# Minibinder design against an ArsR family regulator

A tryptophan near the N-terminus of the target, an ArsR family DNA-binding transcriptional regulator from Pseudomonadota, marks a largely helical site with many nonpolar side chains. All structures and changes in binding described here come from computation, with no measurement to confirm them.

Target: MQRNWDCIRAILLAIEGLGNTQSHLEASAVDGYDSETVSYHIRMLIEAGLVEGKCIQGISGPVICHASRLTWEGHEFLDKIRSNSVWNKVKGIAREKGLSMSFDVIKMAAVHVISSLLG

Starting binder: DESDLDEIIALFEIIVFFARFKNPKEYRIYYRLMMKALRKTKSRRQRRRLLRLIRELRRKYRAFLAQ

Predicted starting complex, target first:
């Protein structure tokens, strides 16, 4: 399964929005993505040190993950991609060029938008 | 306008966070754009943010050169 950066951003925002210290984000609670996709990304975010959470392998089912909070680094990362305006501009460039989102595509799109804004 | 420059700085934060240098050309492109943006800053806050990002980019580039 490929990294989906929209899914990652959605997960981080949802975790930030949790109302108390005993709340957690269930994989089923992220609009636009199925629970298997969300669990995959939560696991990856836990491994990256951006999110605290837990993953449980079902007896005959897929891995199910939930998230409890953003780490310090998770908050810093979300702050960098928080602006919906900025993120939509980056996505727009990738879509226009027919490219899947990746580190290189995100960087290329950011350079493109910066160059356009600077003139 | 200050709003456009705030967006530009946010985009540089993305670039610096994901920076993985393959060659010096990538660094020169990012650095040139950052210097252009720095010349356009009007607020102390924006200038401080951008200078911090330039330092972080240089730190990552130095690490690339040392490998």
């Amino acid at each position: 399964m490929q990294r989906n950066w929209d899914c990652i951003r959605a997960i981080l925002l949802a975790i930030e929005g949790l109302g108390n210290t005993q709340s957690h984000l269930e994989a089923s609670a992220v609009d636009g993505y199925d629970s298997e996709t969300v669990s995959y990304h939560i696991r990856m975010l836990i491994e990256a040190g951006l999110v605290e959470g837990k993953c449980i392998q079902g007896i005959s089912g897929p891995v199910i993950c939930h998230a409890s909070r953003l780490t310090w680094e998770g908050h810093e990362f979300l702050d960098k991609i928080r602006s919906n305006s900025v993120w939509n501009k980056v996505k727009g460039i990738a879509r226009e060029k027919g490219l899947s989102m990746s580190f290189d595509v995100i960087k290329m799109a950011a350079v493109h938008v910066i160059s356009s804004l600077l003139g | 306008d200050e709003s456009d420059l705030d967006e530009i700085i946010a985009l540089f934060e993305i670039i610096v966070f994901f920076a993985r240098f393959k060659n010096p050309k990538e660094y020169r492109i990012y650095y040139r754009l950052m210097m252009k943006a720095l010349r356009k800053t009007k607020s102390r806050r924006q200038r401080r943010r951008l200078l911090r990002l330039i330092r972080e980019l240089r730190r990552k580039y130095r690490a690339f050169l040392a490998q």

Mutations are always in the 67-residue binder, and target residues are labelled as such. Each design is built from and compared with the reference, the best design so far.

1. D4L and K40E alter the starting binder, where D4 grazes target L117 and K40 hydrogen-bonds to the backbone of target L118. The pair is predicted to be harmful. L4 packs against target L117, but E40 loses the hydrogen bond, plausibly because a carboxylate cannot donate one. The two effects are not separated.

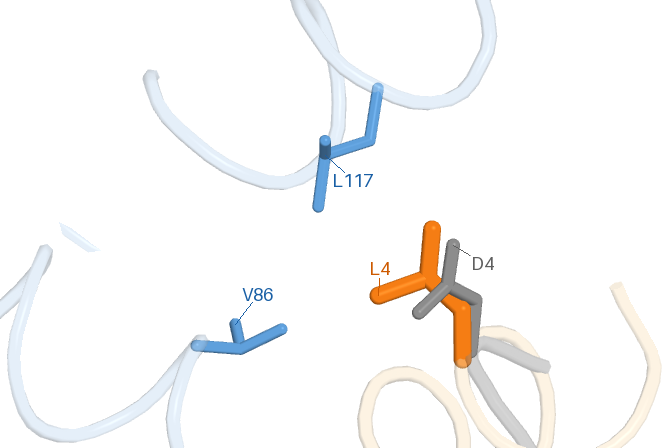
D4L near target V86 and L117, with the old binder overlaid on the new pose, the old side chain gray, the new one orange and target residues blue. These views use one predicted model apiece and draw its polar contacts as dashes; the text follows the consensus of the predictions, so the two can differ.

2. E13Q removes a charge from a helix 1 residue resting against target K80. The design scores above the start and becomes the reference. The pose shifts: Q13 lies against target F77, and binder L11 reaches target W87. A neutral amide may suit this aromatic surface better than a carboxylate.

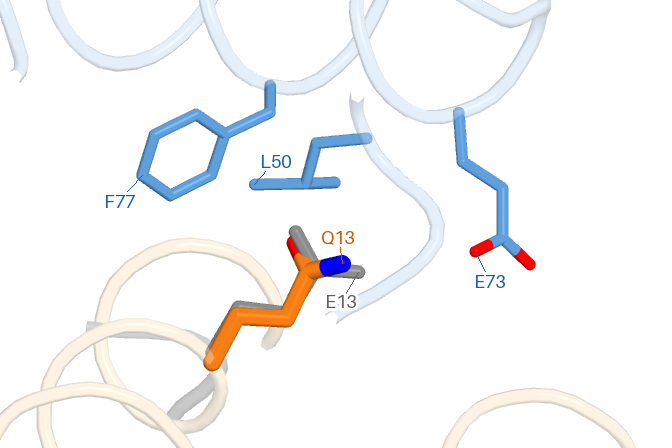
E13Q with target L50, E73 and F77, the old binder overlaid on the new pose.

3. F18I replaces a helix 1 ring that now sits among target I8, M44, L45, A48, L50 and F103, with a backbone hydrogen bond to target R3. The mutation is computed to be unfavorable. Of these partners I18 keeps only target F103, adding target I106 and K107. Isoleucine seems too short to fill the pocket.

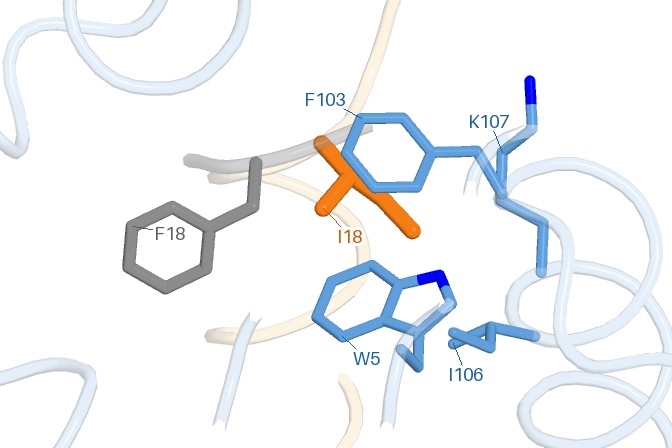
F18I with target W5, F103, I106 and K107, the old binder overlaid on the new pose.

4. D4I and A10T change two helix 1 residues, one skimming target L117 and the other touching target K80. This design outperforms the reference in silico, and both mutations are kept. The new side chains have the same partners, while binder E7 regains a hydrogen bond to target S85. The contacts do not reveal which mutation helps.

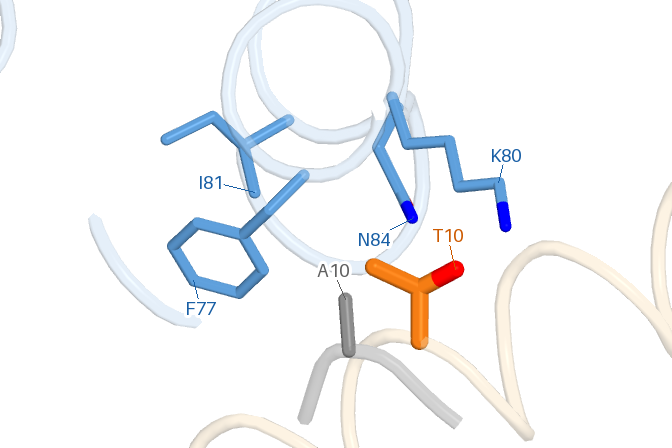
A10T with target F77, K80, I81 and N84.

5. I14L accompanies F18I. I14 lies against target W5, F77, W87 and F103, and F18 occupies its pocket. The result is expected to be a much weaker binder. L14 loses target F103, and I18 packs only on target F103 and K107. Reshaping both probably loosens the core, though the share due to I14L is unknown.

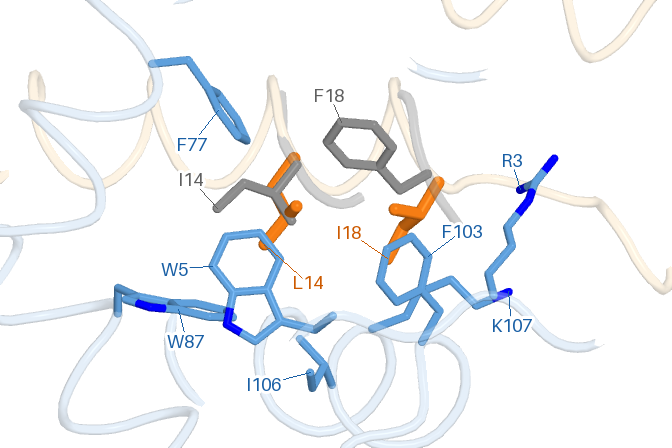
F18I and I14L with target R3, W5, F77, W87, F103, I106 and K107.

6. T10A restores the alanine beside target K80, and R45I replaces a helix 3 arginine that brushes target E76. The design scores below the reference. A10 still touches target K80, and I45 has no stable partner. The contacts offer no clear explanation.

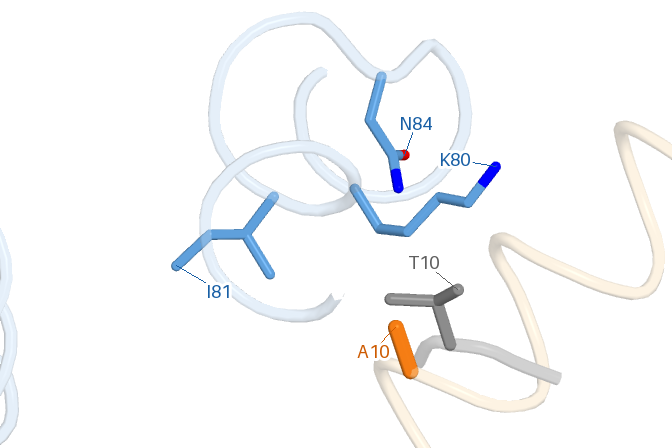
T10A with target K80, I81 and N84.

7. F17S removes a helix 1 ring lying on target A48, while E26Q neutralizes a helix 2 residue salt-bridged to target K107. Together they are predicted to be helpful, and both enter the reference. S17 only grazes target R3, Q26 hydrogen-bonds to target K107, and binder I8, I15 and F21 gain packing. The binder may settle more closely, but neither mutation can be credited alone.

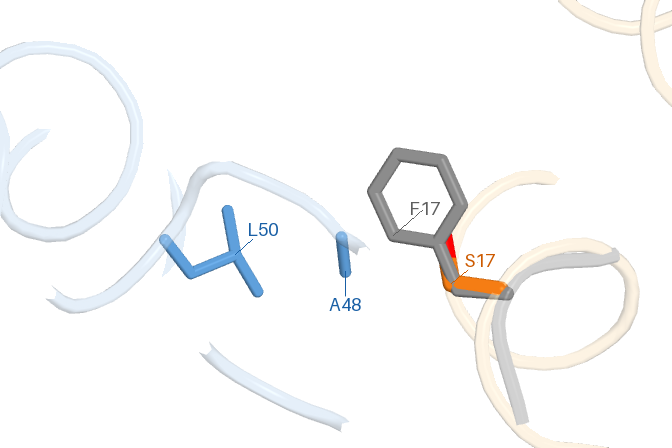
F17S with target A48 and L50.

8. L11F enlarges a helix 1 residue nestled among target W87, A110 and I114. It underperforms by a wide margin in silico. F11 exchanges target I114 for V86, V90 and I106, while binder E7, I8 and I14 each lose a contact. The ring probably pushes its neighbors out of place.

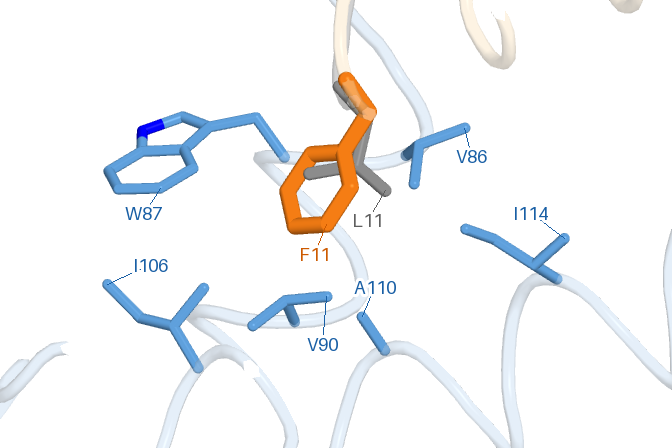
L11F with target V86, W87, V90, I106, A110 and I114.

9. F18I is paired with R49Q. The F18 pocket now includes target W5 and F77, and R49 in helix 3 sits near the like-charged target K80. The combination is computed to be strongly unfavorable. Q49 has no steady contact, I18 loses most of the pocket, and the pose shifts, pulling binder E7 off target N84. Any relief of repulsion apparently cannot offset the missing ring.

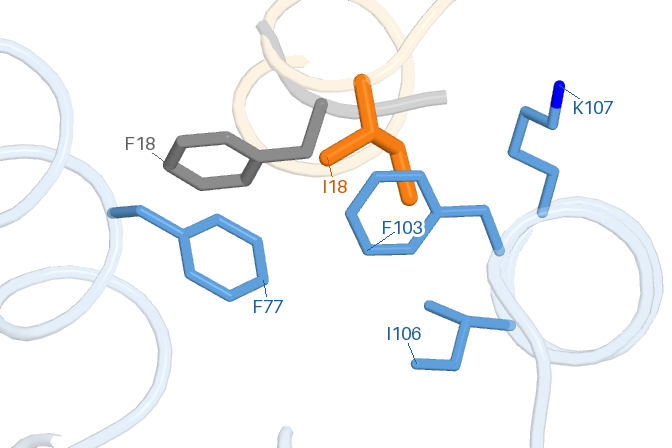
F18I with target F77, F103, I106 and K107, the old binder overlaid on the new pose.

10. L11A shortens the leucine among target W87, A110 and I114, and A19V enlarges a loop residue touching target F103 and K107. The design scores far below the reference. A11 retains only target W87, and V19 just brushes target R3. A cavity at 11, crowding at 19, or both could be responsible.

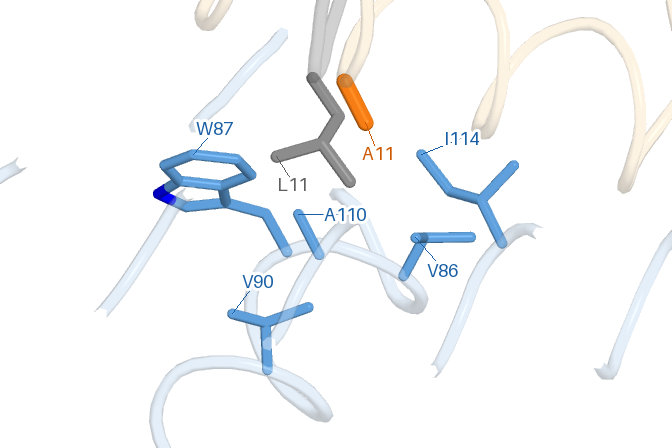
L11A with target V86, W87, V90, A110 and I114.

11. T10S trims a residue in light contact with target K80, I81 and N84, while F21Y adds a hydroxyl to a loop ring lying on target K107. A much weaker binder is expected. S10 packs on target K80, but Y21 has no lasting contact, and binder A19 leaves target F103. A disturbed loop is a possible cause, although T10S may contribute.

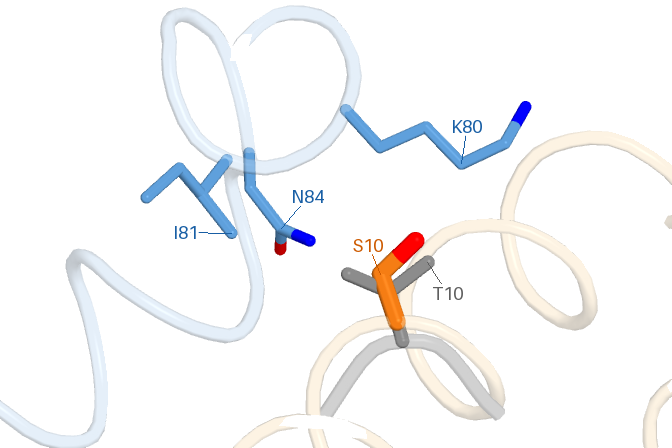
T10S with target K80, I81 and N84.

12. F18W places a larger ring in the pocket of target W5, I8, M44, L45, L50, F77 and F103. It is predicted to be very harmful. W18 packs only on target L45, A48 and F103, and its backbone hydrogen bond moves from target R3 to K107. The indole seems too bulky to seat fully, so shape likely matters as well as aromaticity.

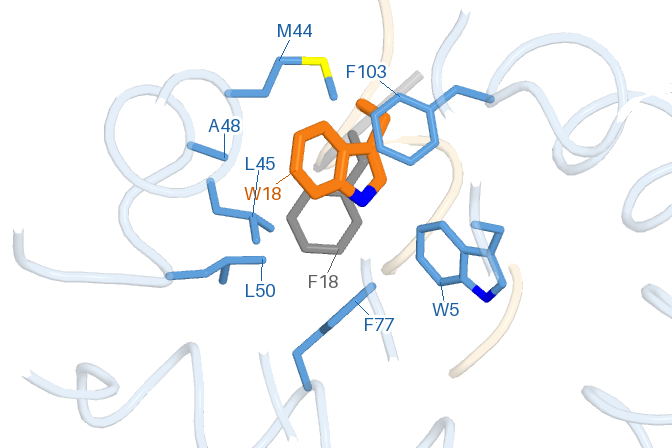
F18W with target W5, M44, L45, A48, L50, F77 and F103.

13. I14T introduces a smaller, polar side chain where isoleucine meets target F77, W87 and F103. The design underperforms severely in silico, and no reliable binding pose emerges. Burying a hydroxyl among these rings while giving up nonpolar bulk is probably costly.

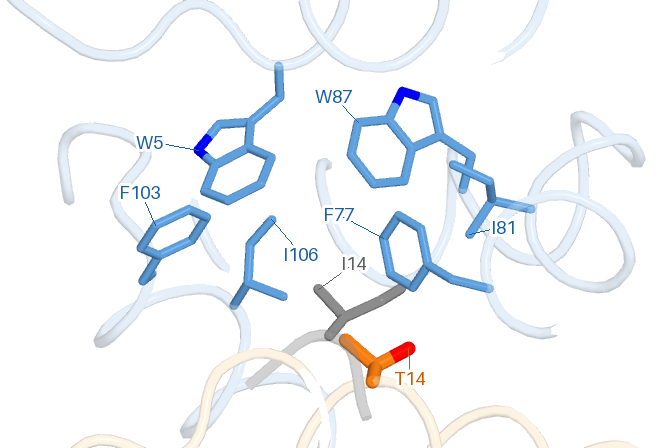
I14T with target W5, F77, I81, W87, F103 and I106.

14. L33N and K36L both change helix 2. L33 covers target V111, I114 and S115, while K36 lies on target L118 and hydrogen-bonds to the backbone of target G119. The pair is computed to be highly unfavorable, and the binder cannot be placed with confidence. Asparagine likely suits the nonpolar patch poorly, and leucine cannot make lysine's hydrogen bond. Either could matter.

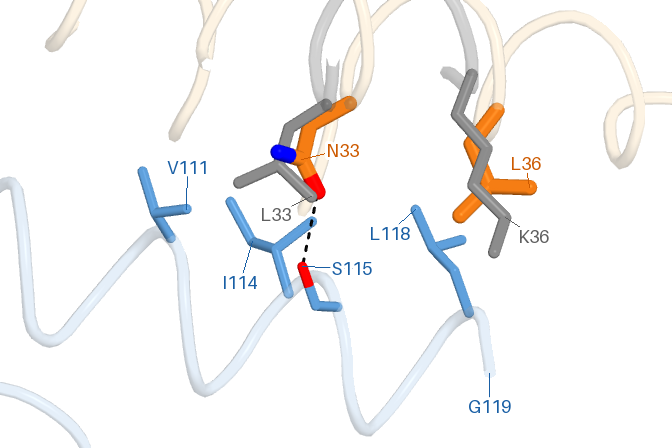
L33N and K36L with target V111, I114, S115, L118 and G119.

15. F18I is combined with Q26E, changing the pocket ring and the glutamine hydrogen-bonded to target K107. This design scores far below the reference. The pose shifts, and I18 again misses most of the pocket. E26 forms a salt bridge with target K107 but sits near the negative target D104. Repulsion there may add to the cost of F18I.

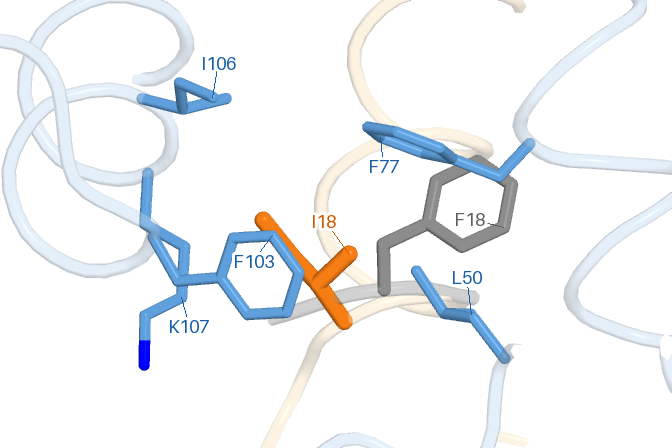
F18I with target L50, F77, F103, I106 and K107, the old binder overlaid on the new pose.

16. L11K puts a charge among target W87, A110 and I114, and F21V shrinks the ring on target K107. The design is expected to be a far weaker binder, and its pose is too uncertain to assign contacts. A buried lysine is a plausible cause, but F21V is not tested alone.

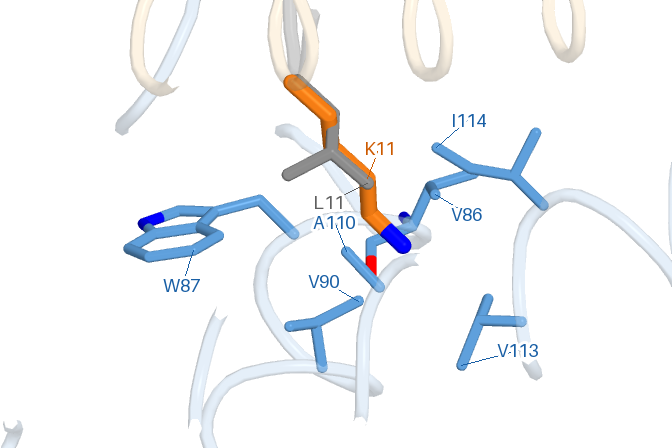
L11K with target V86, W87, V90, A110, V113 and I114, the variant overlaid on the earlier design's pose.

The best overall is design 7, carrying D4I, A10T, E13Q, F17S and E26Q. It scores far above the start, with a confidently predicted interface.

Final binder: DESILDEIITLFQIIVSFARFKNPKQYRIYYRLMMKALRKTKSRRQRRRLLRLIRELRRKYRAFLAQ

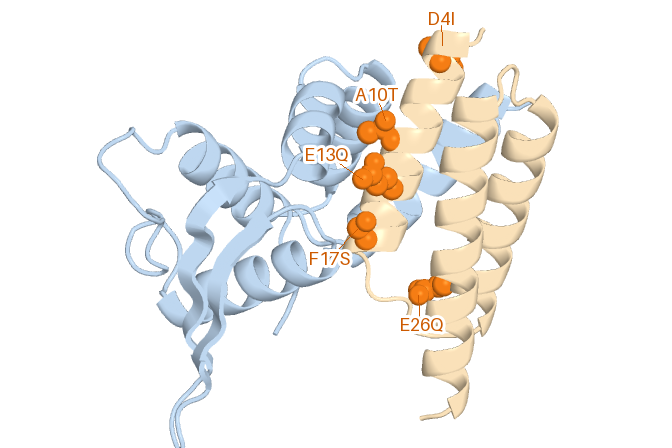
The final complex, with the target pale blue, the binder pale orange and side chains that differ from the start as orange spheres.

## What the target wants

The predictions favor a closely fitted nonpolar core on binder helix 1: leucine at 11 against target W87, A110 and I114, isoleucine at 14 against target F77, W87 and F103, and phenylalanine at 18 in the pocket around target M44, L45 and L50. Single mutations argue against a ring at 11, a small polar residue at 14, and either isoleucine or tryptophan at 18.

Around that core, the predictions favor glutamine over glutamate at 13. Evidence from paired mutations, which is less direct, supports I4, T10, S17 and Q26, a small A19 and an aromatic F21 in the loop, and a nonpolar L33 on target V111 and I114. It also supports keeping K36 and K40, which hydrogen-bond to the target's C-terminal backbone. Avoid polar or charged groups in the core, and added bulk that gains contacts at its neighbors' expense.